The target is a transmembrane protein from Laribacter.

Target sequence: MPGFAPAQITAEDLALARAYLDACGIAAESATSLLDGLPARLGRRYPDNWLRHHLRTALLAELRHLGRRYGQPAEPLEPDCVLDIDAAGLRALRVLPPALRDAWFASSGFALAPDAAARALGCLPRTALRRQQQARQLITELLAQRDLPAAAGLDALPSRLVAAPPPARPLPAAPTTLPARSRALYLDWRISLRRTGWSTLLAVCLLGSGTLAWRQWQAPPDVNGALDLRLLAGELAPAAYLDKDSAP

Starting binder: GPSREDIKDALYDAKDFFQDTIDEFEFQVEDLKNLASGDLQDLIDEIADPFREIFNEILAILNAAIDAV

The predicted pose of the binder on its target:
Amino acid sequence: MPGFAPAQITAEDLALARAYLDACGIAAESATSLLDGLPARLGRRYPDNWLRHHLRTALLAELRHLGRRYGQPAEPLEPDCVLDIDAAGLRALRVLPPALRDAWFASSGFALAPDAAARALGCLPRTALRRQQQARQLITELLAQRDLPAAAGLDALPSRLVAAPPPARPLPAAPTTLPARSRALYLDWRISLRRTGWSTLLAVCLLGSGTLAWRQWQAPPDVNGALDLRLLAGELAPAAYLDKDSAP
Amino acid sequence: GPSREDIKDALYDAKDFFQDTIDEFEFQVEDLKNLASGDLQDLIDEIADPFREIFNEILAILNAAIDAV
């Protein structure tokens, strides 16, 4: 089989995964155990050929599952605790709200393209981008509160996470199962499914609002009630809610 | 056949799907409310509340199923 290398999790990706689990509040011993099982987990849950093209997407998606299941909320840090810029950056990732932390790891850690980030995060691309911006702002604020160089600290954070990486790990070959195919298919179509779901929800809301307006127009002549409902329906501006993927 | 661990994995996958959906639903609601006046904001919340109730019931069912495994 010349020209084919076995799929593997690179040393950089494993360092990012370790950093993600640490940011979720998972103790180092437990994080090591989860990292040791991570190649088998990926091989079992995703088809091999899909993983060759979407490894970082699958990796972040699975890390998010592990973080939700095994993670702990950040404890408040004492205000007089002195941290250097490396420790302060890691602490900033630890105290971020989980959705913002995930968006930061998707974009700045794993360097996922916008659509891949949205697939890994389970949201629309606009949501992923806005969460990434909010995460960057909050990290900058947390570093500035400690009188640290916020821009330099934020820019250096991804390279510090991958320092001293563990060795690369091969992905075990596993038979493709129906759940694994379904999971890969879901990730491939996730953005389209979410757009369709929101469009359907809007249609249901408009039909319900129209039914209520129709019933009020059938009421005896109290024109003010019917007019007020029509004005409220007009103020719900469907364009703002139906904006597809170019919201601004 | 599916093991207890496989069943738990599927339940956590479902829970994560609905948690992602809830988080994005609330993002869209807040985005819409930021474009609206105060009275319209209350109407938007009235429309959103039944969906919040459905989402919370789905999460409660999933949590109970996870605990039963």
């Amino acid at each position: 089989m010349p020209g084919f290398a076995p799929a593997q999790i690179t040393a950089e990706d494993l360092a990012l995964a370790r950093a993600y689990l640490d940011a979720c509040g998972i103790a180092a011993e437990s994080a090591t155990s989860l990292l040791d099982g991570l190649p088998a987990r990926l091989g079992r849950r995703y088809p091999d050929n899909w993983l060759r093209h979407h490894l970082r997407t699958a990796l972040l998606a699975e890390l998010r599952h592990l973080g939700r299941r095994y993670g702990q909320p950040a404890e408040p840090l004492e205000p007089d605790c002195v941290l250097d810029i490396d420790a302060a950056g890691l602490r900033a990732l630890r105290v971020l709200p989980p959705a913002l932390r995930d968006a930061w790891f998707a974009s700045s850690g794993f360097a996922l393209a916008p659509d891949a980030a949205a697939r890994a995060l389970g949201c629309l691309p606009r949501t992923a981008l806005r969460r990434q911006q909010q995460a960057r702002q909050l990290i900058t604020e947390l570093l500035a509160q400690r009188d640290l160089p916020a821009a330099a600290g934020l820019d250096a954070l991804p390279s510090r996470l991958v320092a001293a990486p563990p060795p690369a790990r091969p992905l075990p070959a596993a038979p493709t199962t129906l759940p694994a195919r379904s999971r890969a298919l879901y990730l491939d179509w996730r953005i389209s499914l979410r757009r369709t779901g929101w469009s359907t929800l809007l249609a249901v809301c408009l039909l319900g609002s129209g039914t209520l307006a129709w019933r009020q127009w059938q009421a005896p002549p109290d024109v003010n009630g019917a007019l007020d409902l029509r004005l409220l329906a007009g103020e719900l501006a469907p364009a703002a809610y139906l904006d597809k993927d170019s919201a601004p | 056949g599916p093991s207890r661990e496989d069943i738990k994995d599927a339940l956590y996958d479902a829970k994560d799907f609905f948690q992602d959906t809830i988080d994005e639903f609330e993002f869209q609601v807040e985005d819409l409310k930021n474009l609206a006046s105060g009275d319209l904001q209350d109407l938007i919340d009235e429309i959103a509340d039944p969906f919040r109730e459905i989402f919370n019931e789905i999460l409660a069912i999933l949590n109970a199923a996870i605990d039963a495994v």

All structures and effects on binding are computed predictions, with nothing measured by experiment.

## Mutant 1

E24M with L32D is expected to reduce affinity. In the starting binder, Glu24 on helix 1 forms a salt bridge with target Arg194, hydrogen-bonds to the backbone of Leu124 and rests against Cys123 and Trp198. Binder Leu32 has no stable target contact. The mutant cannot be placed reliably, but methionine's lack of a polar tip may contribute. The starting design remains the running best.

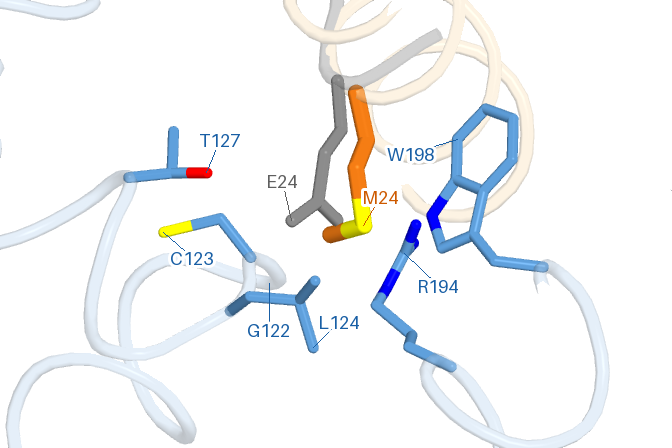
E24M overlaid on the earlier pose, with the old side chain gray, the new one orange and target residues, including Leu124, Arg194 and Trp198, blue. Here and below, any dashes link polar atoms that lie close in one sampled model; the text goes by what most predictions agree on, which may be fewer bonds.

## Mutant 2

F17V and L43Q together leave predicted affinity about the same. Valine lies against target Tyr186 as phenylalanine did, and binder position 43, on helix 2, has no lasting contact either way. The binder shifts, gaining salt bridges to target Arg41, Arg45 and Arg69 while losing some packing at His65 and Trp198. These changes may cancel, and neither replacement is kept.

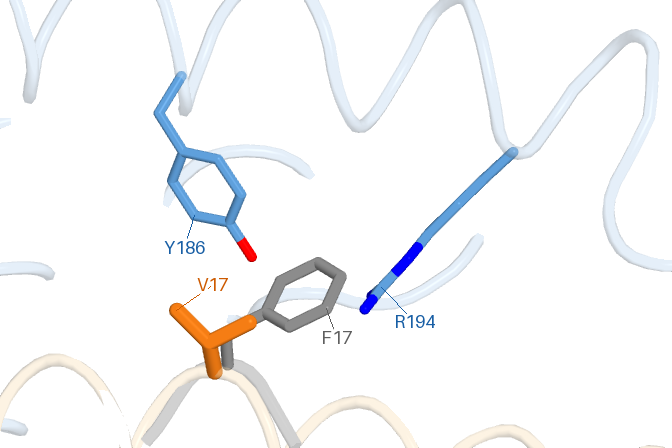
F17V beside target Tyr186 and Arg194.

## Mutant 3

Pairing Y12D with D13W is expected to reduce affinity. Binder Tyr12 leans on target Arg69, while binder Asp13 bridges target Arg45 and Arg183. No dependable pose emerges, though a bulky, neutral tryptophan plausibly suits those two arginines less well than an acid. Both replacements are dropped.

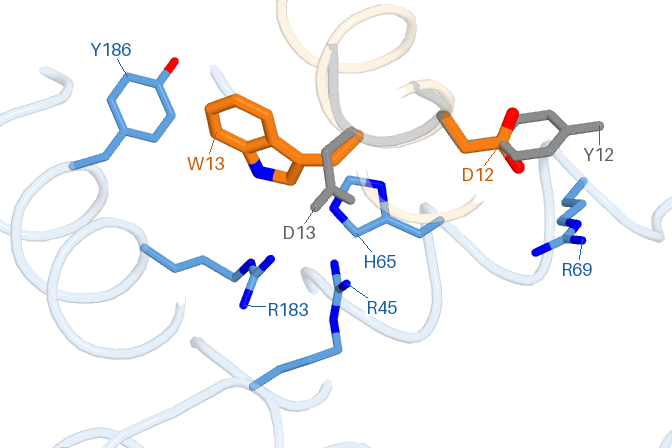
Y12D and D13W overlaid on the earlier pose, near target Arg45, Arg69 and Arg183.

## Mutant 4

For T21E with E24Q, the expectation is reduced affinity. Both original residues engage target Arg194, Thr21 through a hydrogen bond and Glu24 through a salt bridge. The pair moves a negative charge one turn along the helix, but the mutant's placement is too uncertain for contacts to explain the result. The running best is unchanged.

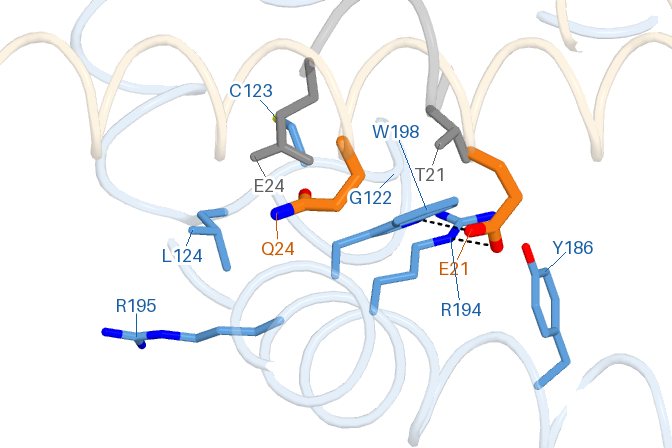
T21E and E24Q with target Leu124, Tyr186, Arg194 and Trp198.

## Mutant 5

Y12W with L40H is expected to enhance affinity. Where Tyr12 touched only target Arg69, Trp12 spreads across His65, Arg68 and Arg69. Binder position 40 makes no consistent contact before or after. Binder Asp6 and Asp9 gain salt bridges to target Arg44 and Arg41, respectively, although binder Asp16 and Gln28 lose some packing.

A broad indole ring stacks well against arginines, which offers a plausible explanation, but its effect is not separated from that of L40H. Both replacements enter the running best.

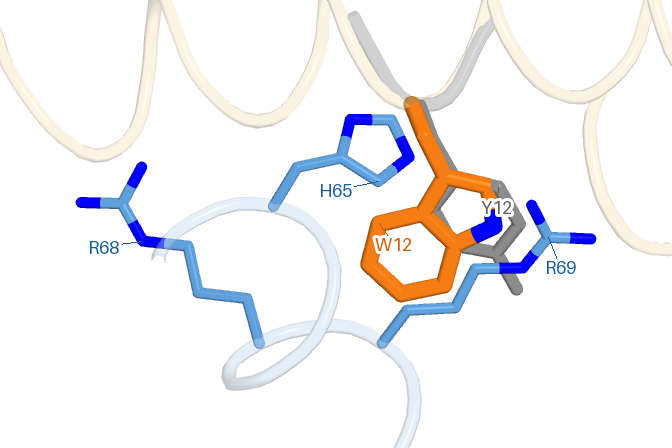
Y12W beside target His65, Arg68 and Arg69.

## Mutant 6

D13P plus F17N is expected to reduce affinity sharply. Binder Asp13 has salt bridges to target Arg45 and Arg183 and a hydrogen bond to His65, whereas proline merely rests on His65 and may also distort helix 1. Binder Asn17 stays against target Tyr186 and adds a backbone hydrogen bond with Arg194. The lost charge pairing is a likely contributor, and the mutant is set aside.

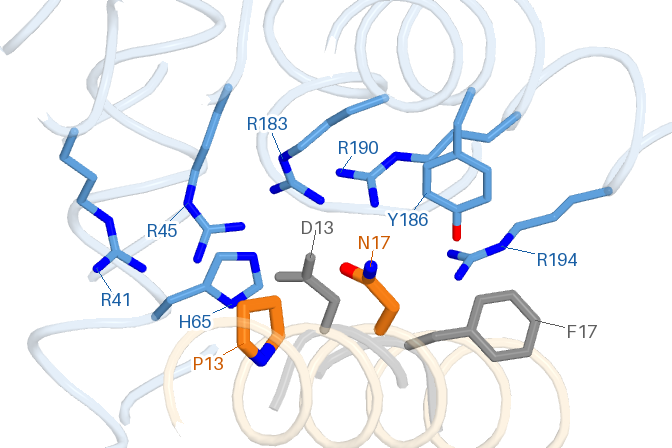
D13P and F17N among target Arg45, His65, Arg183 and Tyr186.

## Mutant 7

On its own, P50V is expected to reduce affinity. Neither proline nor valine at this helix 2 position contacts the target consistently, yet binder Asp6, Lys8 and Asp9 lose contacts with target Arg44, Arg69 and Arg41. The effect may be indirect, perhaps through the way the two helices fit together. Pro50 stays.

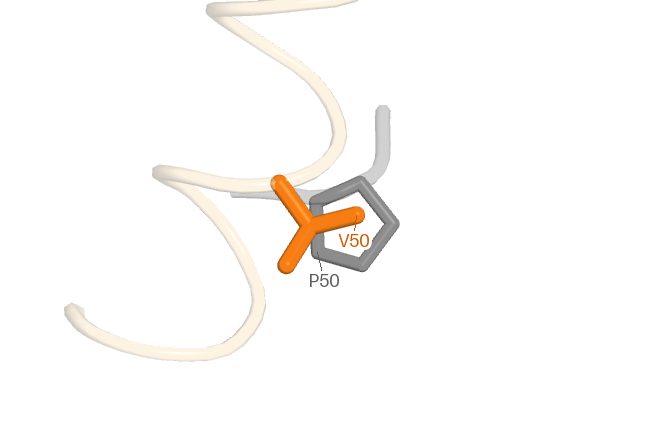
P50V, with no target residue near enough to draw.

## Mutant 8

A large reduction in affinity is expected from D13L with F27Q. Leucine cannot reproduce the salt bridges from binder Asp13 to target Arg45 and Arg183, and glutamine removes the ring that lies on target Thr127 and Arg130. Either loss could matter, and there is no trustworthy pose to distinguish them. Neither replacement is retained.

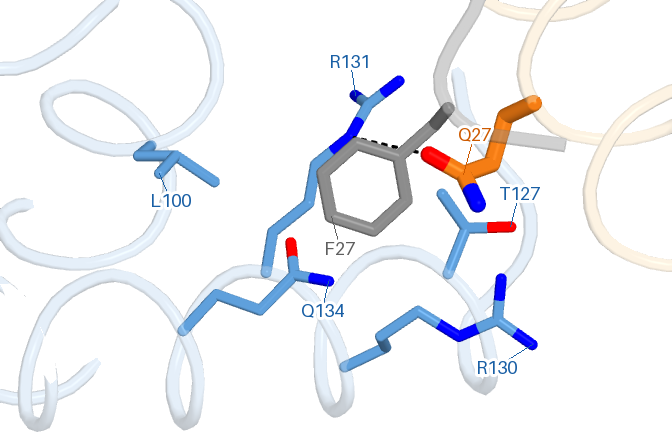
F27Q near target Thr127, Arg130 and Arg131.

## Mutant 9

F17Y combined with F27L is expected to reduce affinity. Binder Tyr17 keeps the contact with target Tyr186 and adds packing and a backbone hydrogen bond with Arg194. Binder Leu27 meets target Thr127 and Arg130, as phenylalanine did. Apart from a lost hydrogen bond between binder Glu24 and target Trp198, the contacts offer little explanation. Both phenylalanines stay.

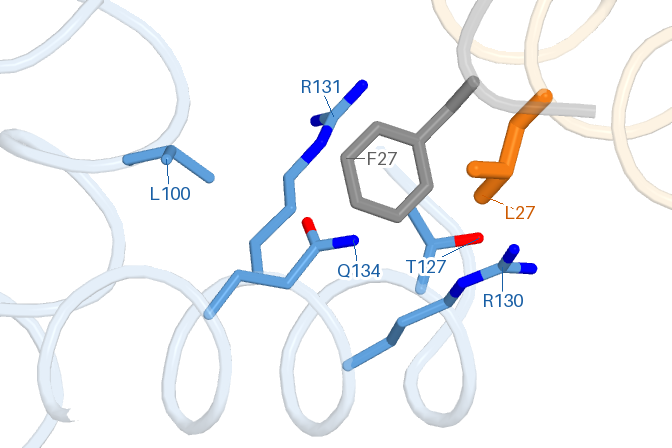
F27L near target Thr127, Arg130 and Arg131.

## Mutant 10

Together, E5D and F27Y are expected to reduce affinity substantially. Aspartate shortens the acid that reaches target Arg69, and tyrosine adds a hydroxyl to the ring lying against target Thr127 and Arg130. Both are chemically modest changes, but the mutant has no reliable placement and the cause remains unclear. The running best is still mutant 5.

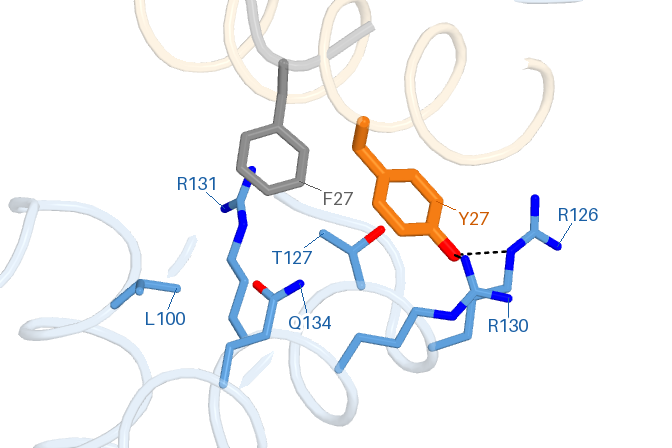
F27Y with target Arg126, Thr127 and Arg130.

## Mutant 11

With E24Y and Q28Y, greatly reduced affinity is expected. In the running best, Glu24 hydrogen-bonds to target Thr127, Trp198 and the Leu124 backbone and pairs with Arg194, while binder Gln28 only grazes target Thr127. The new arrangement is uncertain, but two large rings a turn apart may fit poorly around this polar site. Both are discarded.

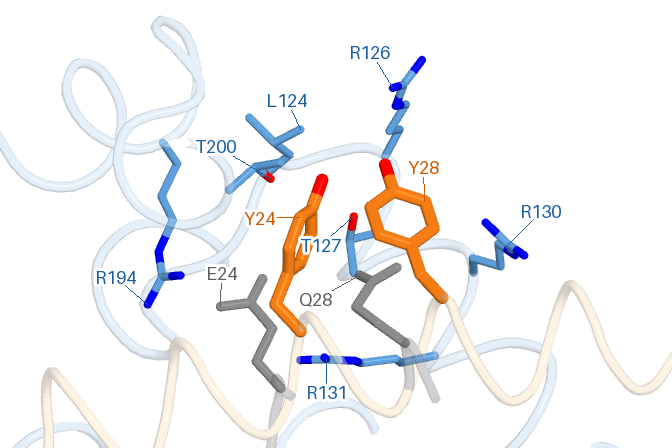
E24Y and Q28Y near target Leu124, Arg126, Thr127 and Arg194.

## Mutant 12

D13E with D20S is expected to reduce affinity markedly. Binder Asp20 forms salt bridges with target Arg64, Arg68 and Arg190, a cluster whose charge serine cannot offset. At binder position 13, glutamate preserves the charge that engages target Arg45 and Arg183 but lengthens its reach. Without a credible pose, the loss cannot be assigned to either replacement, and both aspartates stay.

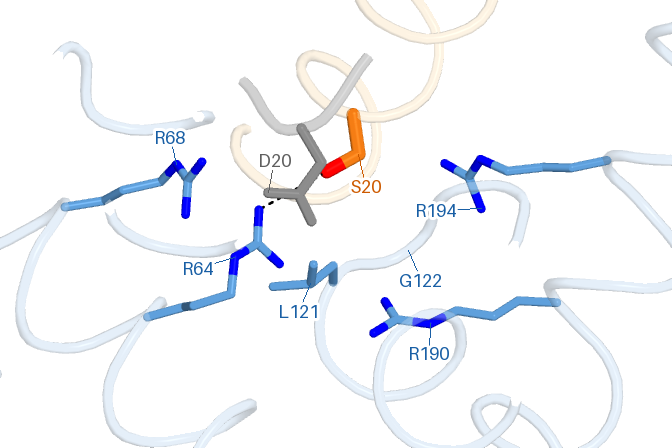
D20S among target Arg64, Arg68 and Arg190.

## Mutant 13

Combining E24Q with Q28E is expected to enhance affinity. Binder Gln24 gives up the salt bridge to target Arg194 but keeps hydrogen bonds to Thr127 and the Leu124 backbone. Binder position 28, previously at the fringe of contact, now forms a salt bridge with target Arg126 and lies against Trp198. Binder Asp6 and Asp9 lose their links to target Arg41 or Arg44.

This suggests that position 24 can do without its charge if its hydrogen bonds survive, at least with an acid at 28. E24Q also appeared in mutant 4, so its context evidently matters. Both replacements are carried forward.

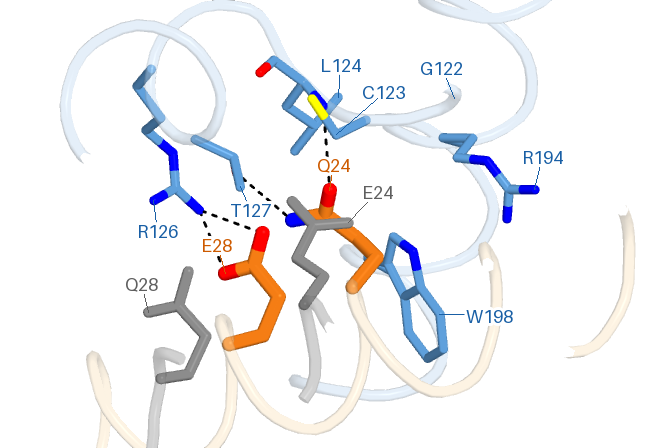
E24Q and Q28E with target Leu124, Arg126, Thr127 and Trp198.

## Mutant 14

The single replacement D16S is expected to enhance affinity. Binder Asp16 had a salt bridge to target Arg68 and a hydrogen bond to His65. Serine loses both, but retains the backbone hydrogen bond with Arg68 and settles against that residue. Meanwhile, binder Asp9 gains salt bridges to target Arg41 and Arg45 and a hydrogen bond to His65. A small, neutral side chain may let the neighboring acids pair more favorably. Ser16 joins the running best.

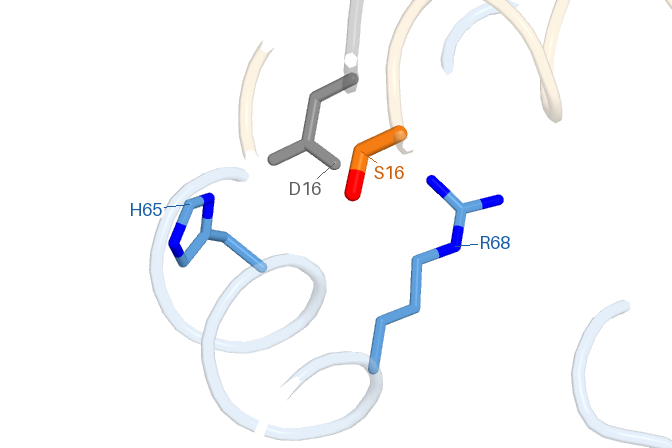
D16S beside target His65 and Arg68.

## Mutant 15

Q24D is expected to reduce affinity. Binder Gln24 hydrogen-bonds to target Thr127 and the Leu124 backbone, whereas aspartate only rests against Cys123 and Trp198. Since glutamate and glutamine can both make those bonds, aspartate is probably one methylene too short, and restoring a negative charge does not compensate. Gln24 is retained.

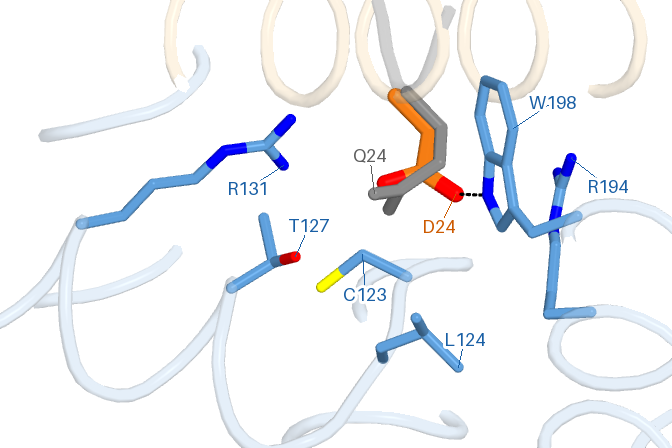
Q24D near target Cys123, Leu124, Thr127 and Trp198.

## Mutant 16

From F27Q with F55Y, a steep reduction in affinity is expected. Binder Phe27 covers target Arg126, Thr127 and Arg130, but glutamine touches only Thr127, and the binder shifts. Position 55 on binder helix 2 has no persistent target contact in either form. Losing a flat ring against the arginines is a reasonable explanation, although an indirect effect of F55Y is possible. Neither replacement is kept.

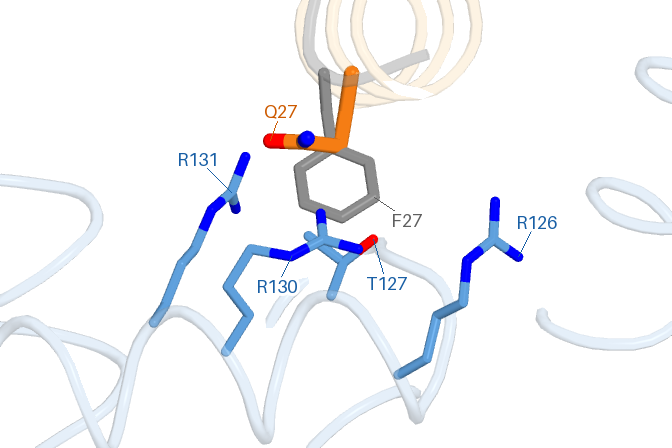
F27Q beside target Arg126, Thr127 and Arg130.

## Mutant 17

F18V with T21E is expected to enhance affinity. The hydrogen bond from binder Thr21 to target Arg194 becomes a salt bridge, giving that arginine the acidic partner it lost in mutant 13. Binder position 18 has no regular target contact before or after. The pose shifts, bringing binder Leu43 against target Ser209 and Leu212 while binder Phe27 leaves target Arg126.

Both the charge pair and the new packing may contribute. Glu21 and Gln24 were unfavorable together in mutant 4, so their value seems to depend on the surrounding sequence. This mutant becomes the running best.

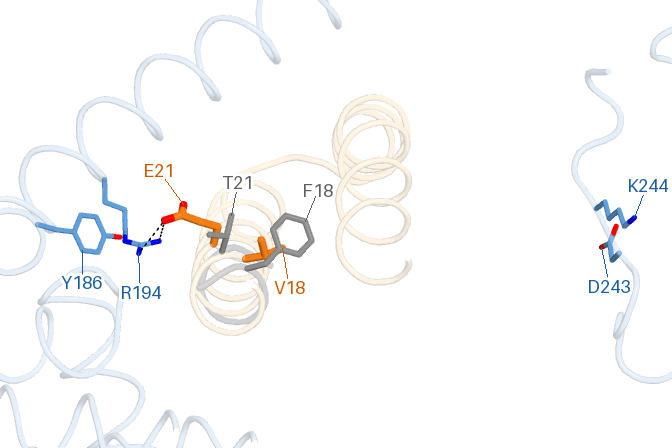
T21E and F18V with target Tyr186 and Arg194.

## Final design

Mutant 17 is the best overall, with far better predicted affinity than the start and a confidently modelled interface. It carries Y12W, D16S, F18V, T21E, E24Q, Q28E and L40H.

Final binder: GPSREDIKDALWDAKSFVQDEIDQFEFEVEDLKNLASGDHQDLIDEIADPFREIFNEILAILNAAIDAV

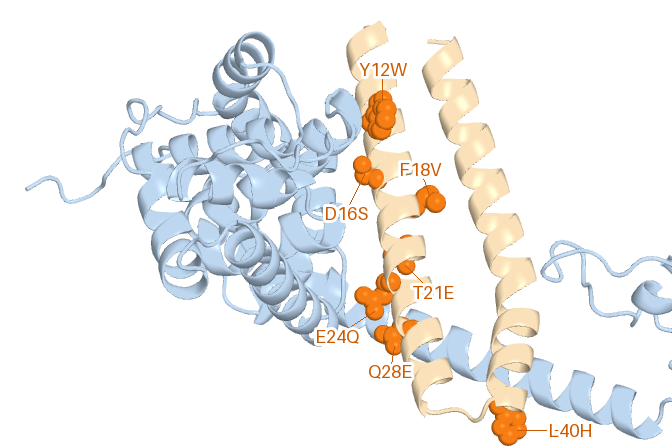
The final complex, with the target pale blue, the binder pale orange and side chains that differ from the start as orange spheres.

## What the predictions favor

The predictions favor an acidic face on binder helix 1, matched to the target's many arginines. Binder Asp13 pairs with target Arg45 and Arg183, and binder Asp20 with target Arg64, Arg68 and Arg190. Binder Glu21 takes target Arg194, and binder Glu28 takes target Arg126. The binder's Glu5, Asp9 and Asp31 extend the pattern at either end.

Between the acids, the models prefer tryptophan at binder position 12, against target Arg68 and Arg69, and phenylalanine at 27, against target Thr127 and Arg130. More charge is not always better: serine is preferred to aspartate at 16, and position 24 suits a polar side chain, such as glutamine, long enough to reach the target's Leu124 backbone. Binder Phe25, Leu32, Leu43, Ile47 and Phe51 cover the largely nonpolar target stretch from Leu201 to Leu212, though none is tested alone.

The predictions argue against aspartate at 24 and valine in place of binder Pro50. With less certainty, because the evidence comes from paired replacements, they also disfavor methionine or tyrosine at 24 and replacing binder Asp13, Asp20 or Phe27.